Mutating a minibinder against THEM4

The target is acyl-coenzyme A thioesterase THEM4, an enzyme that hydrolyses fatty acyl-CoA thioesters. The site is a stretch of beta sheet with neighbouring loops.

Target sequence: MENPFGFQVKPEIKNGGEFVYIECTPAEHLQGWANILHGGILSTLLDEAITYVGISTFNQPAVTAQLEVRFRNPAPTCVKLHVCAERIKVSKRLVEAKAAVTLGDGTLIATGTGKVMPVSESFAPKSP

Starting binder, 63 residues: SYREELKRLIEEARRYVKELGKYGDELSVVIPNIEYQEERTKDEEELKAMVENMKREIERLKQ

In silico complex, binder last:
Amino acid sequence: MENPFGFQVKPEIKNGGEFVYIECTPAEHLQGWANILHGGILSTLLDEAITYVGISTFNQPAVTAQLEVRFRNPAPTCVKLHVCAERIKVSKRLVEAKAAVTLGDGTLIATGTGKVMPVSESFAPKSP
Amino acid sequence: SYREELKRLIEEARRYVKELGKYGDELSVVIPNIEYQEERTKDEEELKAMVENMKREIERLKQ
């Protein structure tokens, strides 16, 4: 059973959002070039982990306001990836976190840093 | 065991990160990934690969 992105993530959250872990095996169709995972998918994985640091820290909905990604090595499709985000700074309206994507042997694929902000309650969403 | 060796290498990497400052940033950012795997994996081949990789990374930084 495949999801549309070839990966289905269930984050594991530690110590109230100090760490977030994601494992996934991106499917072949998420390749950018010859079975190499598209850089946009790596960015999405980093963003997901970093956003969950913020969501867990604020204990409410939150959005990534800023994400910086650096690509270090190509990643093959169809190989399990490990994503871990670490909370590095907490303020009332902002959480900063860093994250890495690695192969099962620990090889660094990409890194990210991000800033996550809570969704304001005074901005209650209208019904769709 | 590879698990015990990996635990020692993780501790060694942490010491190098403190000593290297910004030059240790790449090693610093992957330590949580490695710790997560060490705590949860039952795959001895995965542990062996992580040990070998961590040794290479630490040696690379010593140069």
């Amino acid at each position: 059973m495949e999801n549309p992105f070839g990966f289905q993530v269930k984050p594991e959250i530690k110590n109230g959002g100090e760490f977030v872990y994601i494992e996934c095996t991106p499917a072949e169709h998420l390749q950018g070039w010859a079975n190499i995972l598209h850089g946009g998918i790596l960015s999405t994985l980093l963003d997901e982990a970093i956003t969950y640091v913020g969501i867990s820290t604020f204990n409410q909905p939150a959005v990534t306001a800023q994400l910086e990604v650096r690509f270090r090595n190509p990643a093959p499709t169809c190989v399990k990836l490990h994503v871990c985000a670490e909370r590095i700074k907490v303020s009332k309206r902002l959480v900063e976190a860093k994250a890495a994507v690695t192969l099962g042997d620990g090889t660094l694929i990409a890194t990210g840093t991000g800033k996550v902000m809570p969704v304001s309650e005074s901005f209650a969403p209208k019904s769709p | 065991s590879y698990r015990e060796e990996l635990k020692r290498l993780i501790e060694e990497a942490r010491r190098y990160v403190k000593e290297l400052g910004k030059y240790g940033d790449e090693l610093s950012v992957v330590i949580p990934n490695i710790e997560y795997q060490e705590e949860r994996t039952k795959d001895e081949e995965e542990l062996k690969a992580m040990v070998e990789n961590m040794k290479r990374e630490i040696e690379r930084l010593k140069q």

The binder's second helix lies across target strands bearing Tyr21, His82, Cys84, Lys98 and Thr102, while its third helix meets the target loop around Asp105. All structures and binding effects here come from computed models, not measurements. Each design mutates the running best binder and is compared with it.

1. In the computational model, does Val30→Ala + Glu39→Lys tighten or loosen the complex? Result: It tightens it. The smaller Ala30 keeps target Leu108 but leaves Thr102, and binder Gln37 gains hydrogen bonds to target Thr102 and the Leu103 backbone. Lys39 trades a salt bridge with target Lys14 for a like-charge approach, so the new hydrogen bonds seem the likelier benefit, though neither mutation is isolated. Both carry forward.

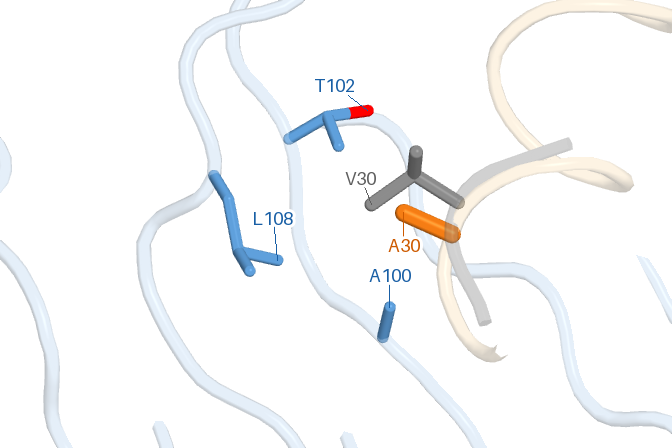
Val30→Ala, with the old side chain gray, the new one orange, and target Ala100, Thr102 and Leu108 blue. Each close-up shows one of several predicted models, with close polar atoms joined by dashes; some don't hold up in repeat predictions, and the text doesn't count them.

2. Would Glu26→Phe + Pro32→Ile be a step backward? Result: Yes, predicted binding worsens sharply. Phe26 rests against target Thr111, giving up the salt bridge to Arg72 and the contact with Leu108. Ile32 still touches target Phe19, but binder Asn33 loses its hydrogen bond to the target's Ala100 backbone. The lost polar pairings may explain the drop.

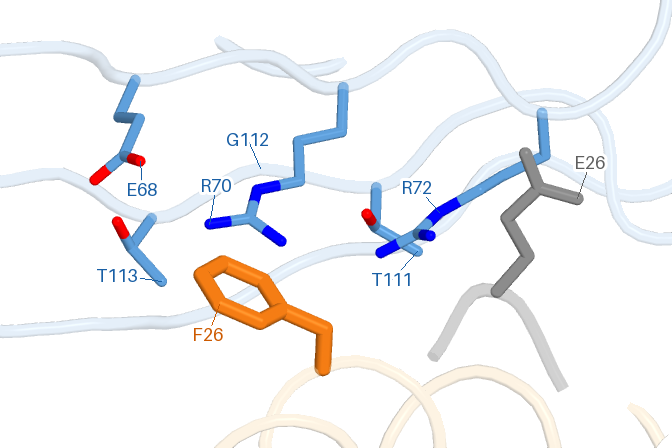
Glu26→Phe near target Arg70, Arg72 and Thr111, with the old binder laid onto the new pose.

3. Does Val29→Thr + Gln37→Phe weaken or strengthen the predicted grip? Result: It weakens it greatly. Binder Gln37 hydrogen-bonds to target Thr102 and the backbone of Leu103 and Gly104. A phenyl ring cannot, and merely leans on target His82 and Gly104. Thr29 keeps target Lys98 and Thr111 but loses Ala99, seemingly the smaller change.

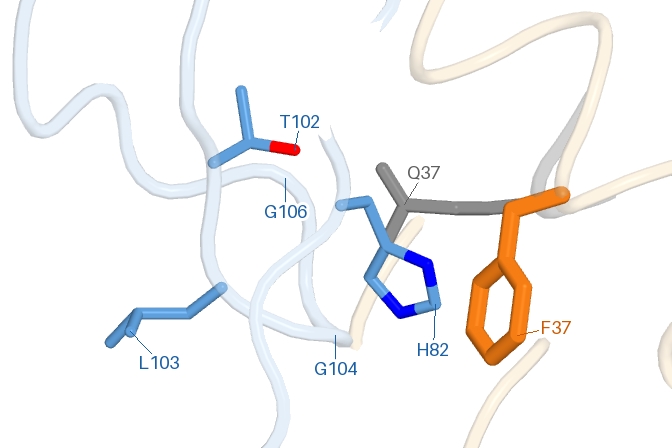
Gln37→Phe beside target His82, Thr102, Leu103 and Gly104.

4. Is predicted binding impaired by Lys39→Arg + Glu46→Asp? Result: No, it is about the same. Both mutations conserve charge: Arg39 still sits near the positive target Lys14, and the shorter Asp46 only grazes target Gly104 and Asp105, where glutamate rested on Gly104. Neither is kept.

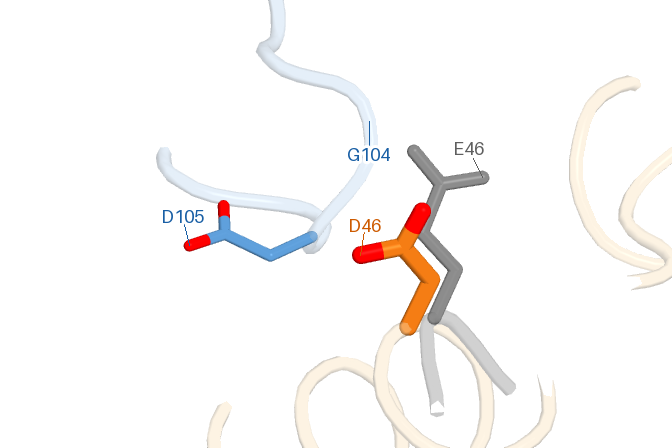
Glu46→Asp beside target Gly104 and Asp105.

5. Does Val29→Tyr + Asn33→Thr tighten or loosen the modelled complex? Result: Neither, and the running best stands. Binder Asn33 hydrogen-bonds to target Thr102 and the backbone of His82 and Ala100; Thr33 keeps the Ala100 bond and adds one to the Cys84 backbone. Tyr29 reaches target Gly112 and Thr113. Gains and losses plausibly balance.

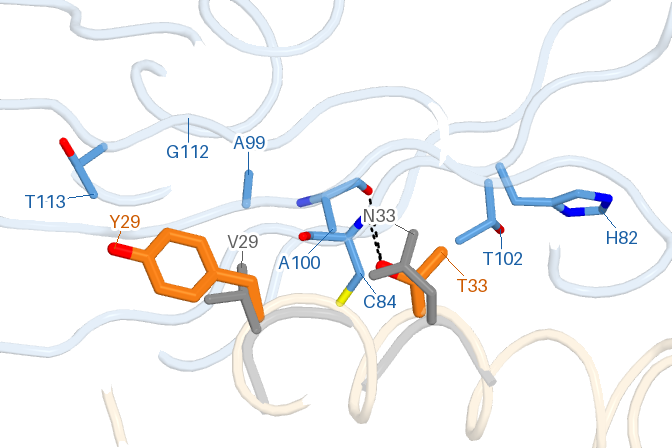
Val29→Tyr + Asn33→Thr with target His82, Cys84, Ala100, Gly112 and Thr113.

6. Would Ala30→Tyr + Asn33→Trp set the binder back? Result: Yes, predicted binding is far worse. The model cannot place this design reliably, so its contacts are unknown. Two large rings may not fit where Ala30 touches target Leu108 and Asn33 bonds to the target backbone.

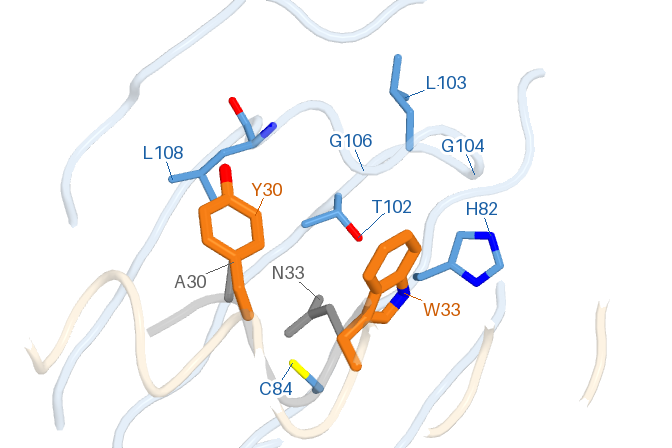
Ala30→Tyr + Asn33→Trp near target His82, Cys84, Thr102 and Leu108.

7. Is the computed grip weaker or stronger with Gln37→Val + Ala49→Lys? Result: Much weaker. Val37 still touches target His82 but cannot make glutamine's hydrogen bonds, and binder Ile34 loses target Gly106. Lys49 meets target Asp105, as alanine does, without forming a salt bridge. Designs with small and large nonpolar residues at binder position 37 have now both suffered, suggesting that the amide matters.

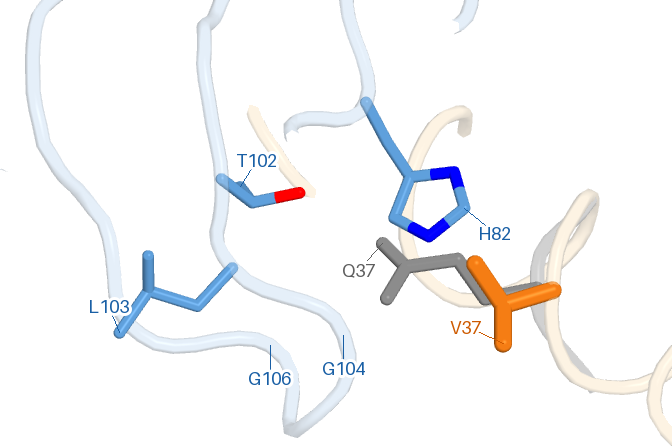
Gln37→Val beside target His82, Thr102, Leu103 and Gly104.

8. Does Glu46→Trp + Ala49→Ser impair predicted binding? Result: Yes, severely. In the running best, these positions lie against target Gly104 and Asp105. Tryptophan may be too bulky for that loop, but no dependable pose emerges to show it.

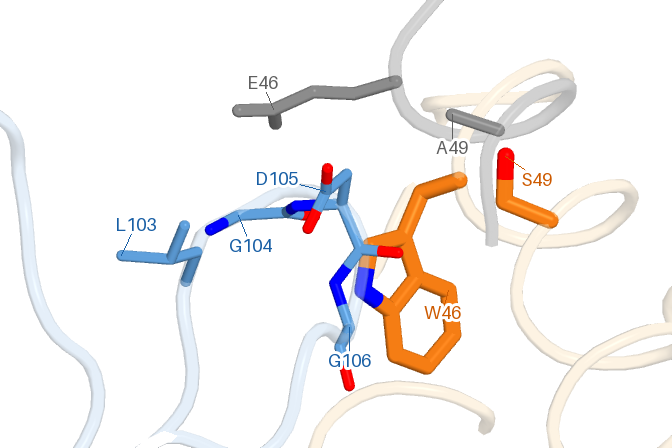
Glu46→Trp + Ala49→Ser by the target loop from Leu103 to Gly106.

9. In the model, does Glu46→Asp + Ala49→Glu tighten or loosen the complex? Result: Neither; it is essentially unchanged. Asp46 retains target Gly104, and Glu49 retains target Asp105 despite their like charges, perhaps because its carboxylate can turn toward water. The running best stays.

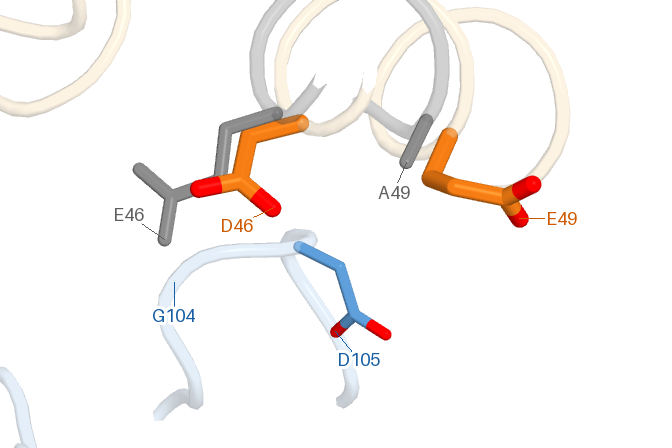
Glu46→Asp + Ala49→Glu beside target Gly104 and Asp105.

10. Would Val29→Thr + Glu57→Trp be a step backward? Result: No, a predicted step forward. Trp57 exchanges a salt bridge with target Arg72 for packing against Leu108, a nonpolar partner suited to its ring. Thr29 shifts from target Thr111 to Ala100, and binder Ser28 regains a hydrogen bond to target Lys98. Covering the leucine may help, but the two mutations' effects cannot be separated. Both join the running best.

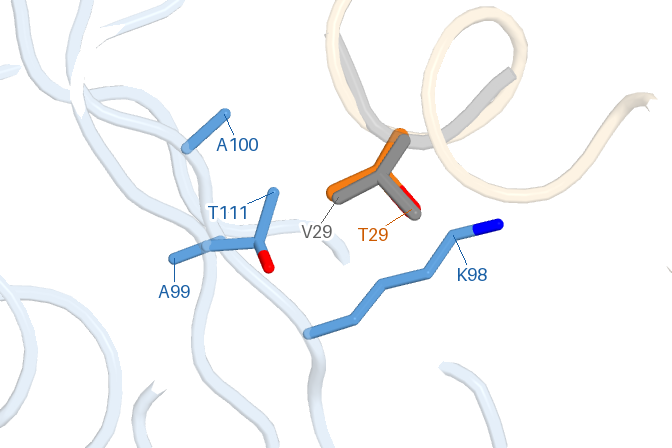
Val29→Thr with target Lys98, Ala99, Ala100 and Thr111.

11. Does Tyr36→His + Gln37→Phe weaken or strengthen the modelled grip? Result: It weakens it greatly, leaving no trustworthy pose. In the running best, Tyr36 lies against target Lys14, Tyr21 and Cys84. Histidine offers less surface, and Phe37 again removes the amide that bonds to the target loop; either could contribute.

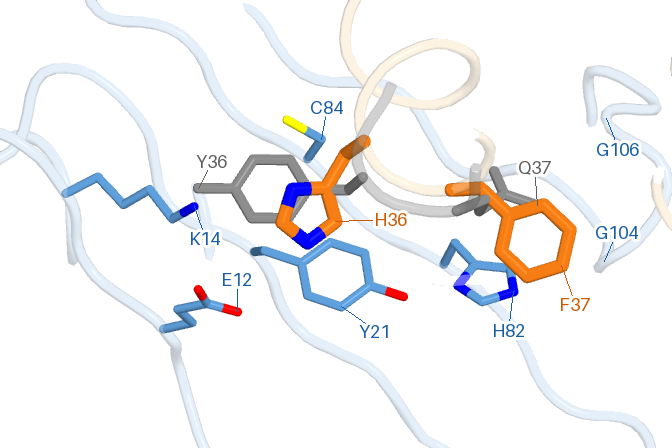
Tyr36→His + Gln37→Phe near target Lys14, Tyr21, His82 and Gly104.

12. Is predicted binding impaired by Gln37→Leu + Arg40→Ala? Result: Yes, heavily. Leu37 is close to glutamine in size and touches target His82 and Gly104, but makes no hydrogen bonds. Ala40 gives up salt bridges to target Glu12 and Glu23, and binder Asn33 loses its bond to target Thr102. Lost polar contacts are the likely cost.

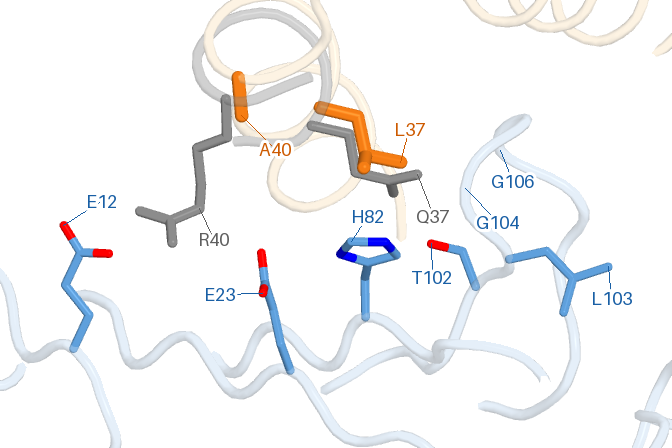
Gln37→Leu + Arg40→Ala with target Glu12, Glu23, His82 and Thr102.

13. Does Glu26→Leu + Ala49→Val tighten or loosen the computed complex? Result: It loosens it substantially, and the binder's placement becomes uncertain. Leucine cannot replace the salt bridge to target Arg72, and branched Val49 might crowd target Asp105, though no contacts confirm either explanation.

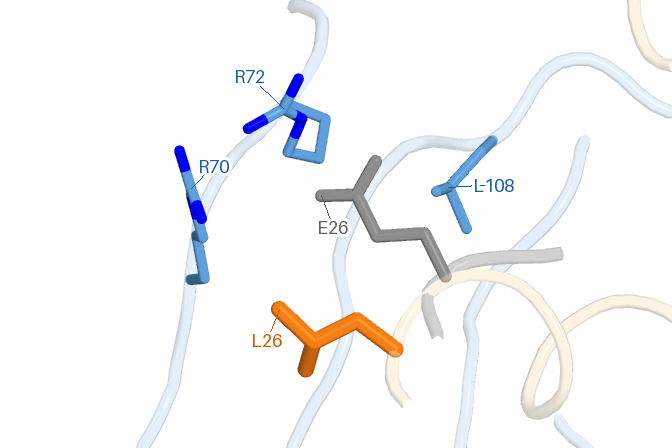
Glu26→Leu near target Arg70, Arg72 and Leu108, with the variant laid onto the earlier design's pose.

14. Would Tyr36→His + Arg40→Asn set the binder back? Result: No, predicted binding roughly stands still. His36 keeps target Tyr21 and hydrogen-bonds to Glu12, while Asn40 has no lasting target contact. Arg40's salt bridges therefore appear dispensable, at least alongside His36, which shifts suspicion in design 12 toward Leu37. Neither mutation is kept.

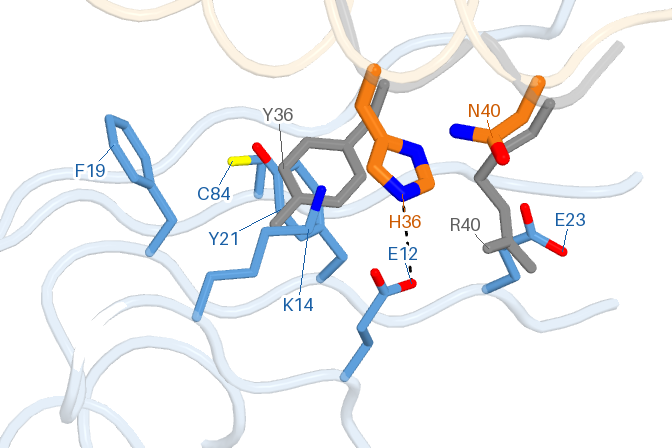
Tyr36→His + Arg40→Asn with target Glu12, Lys14, Tyr21 and Glu23.

15. Is the predicted grip weaker or stronger with Thr29→Val + Pro32→Tyr? Result: Far weaker. Tyr32 keeps target Phe19 but loses Cys84, which Val29 now touches. Binder Glu26 moves from target Arg72 and Leu108 to Arg70 and Thr111, and binder Asn33 loses its bond to target Ala100. Since earlier running bests contain Val29, the likelier cause is Tyr32 displacing the helix.

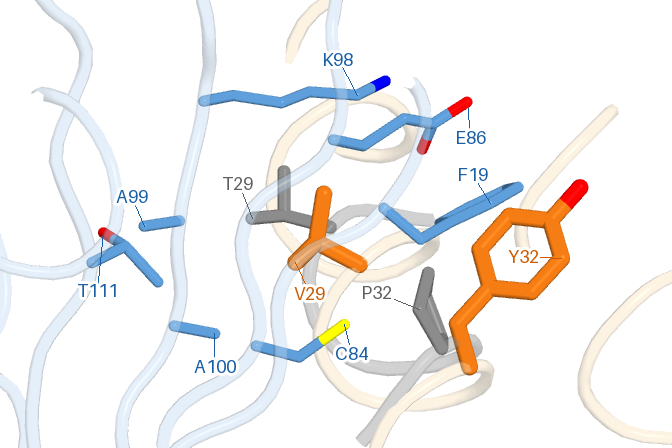
Thr29→Val + Pro32→Tyr with target Phe19, Cys84, Lys98 and Ala100.

16. Does Thr29→Val + Glu46→Phe impair modelled binding? Result: Yes, greatly, and no reliable pose remains. Val29 removes a hydroxyl near target Lys98 and Ala100, while Phe46 puts a ring where an acid met target Gly104. The resemblance to design 8 hints at binder position 46 as the cause.

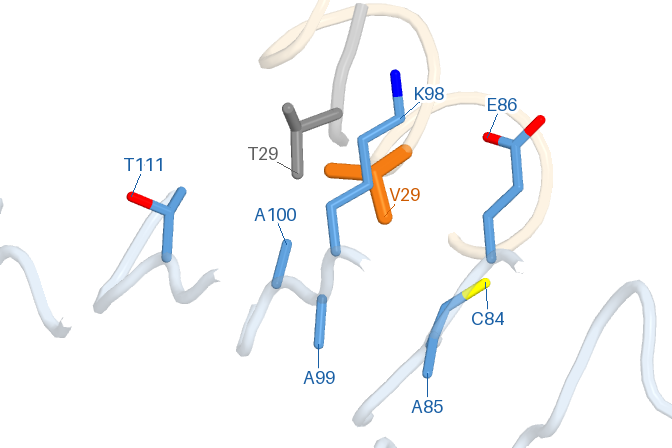
Thr29→Val near target Cys84, Lys98, Ala99 and Ala100.

17. In the model, does Glu46→Lys + Met50→Arg tighten or loosen the complex? Result: It loosens it markedly. The original residues rest on target Gly104 and Asp105. Positive charges might seem suited to that aspartate, but the design cannot be placed with confidence, so contacts do not explain the loss.

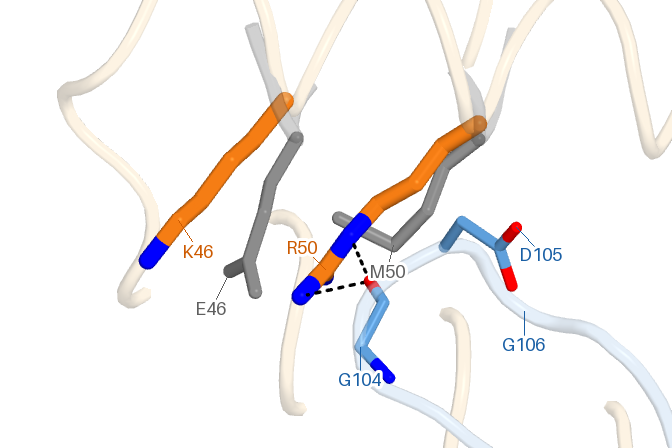
Glu46→Lys + Met50→Arg near target Gly104, Asp105 and Gly106.

The overall best is design 10, carrying Val29→Thr + Val30→Ala + Glu39→Lys + Glu57→Trp. It is predicted to bind far better than the start, with a confidently modelled interface.

Final sequence: SYREELKRLIEEARRYVKELGKYGDELSTAIPNIEYQEKRTKDEEELKAMVENMKRWIERLKQ

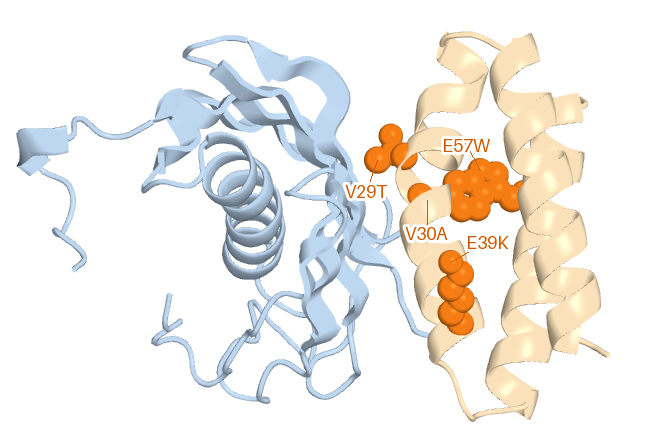
The final complex, with the target pale blue, the binder pale orange and side chains that differ from the start as orange spheres.

What does THEM4 want from a binder? Because mutations come in pairs, lessons about single positions are inferences. The predictions favor a polar centre on the second helix, with binder Asn33 and Gln37 hydrogen-bonding to target Thr102 and nearby backbone. Every design with a nonpolar residue at 37 fares far worse, whereas threonine at 33 is tolerated alongside Tyr29. They also favor binder Glu26 opposite target Arg72, compact Ala30 and Pro32 against the target surface, and the combination of Thr29 on the sheet with Trp57 over target Leu108.

The binder's edges are more forgiving, accepting His36 with Asn40, either lysine or arginine at 39, either acid at 46, and glutamate at 49. The predictions argue against nonpolar residues at binder positions 26 and 37, larger ones at 32, big rings together at 30 and 33, aromatics at 46, and paired positive charges at 46 and 50.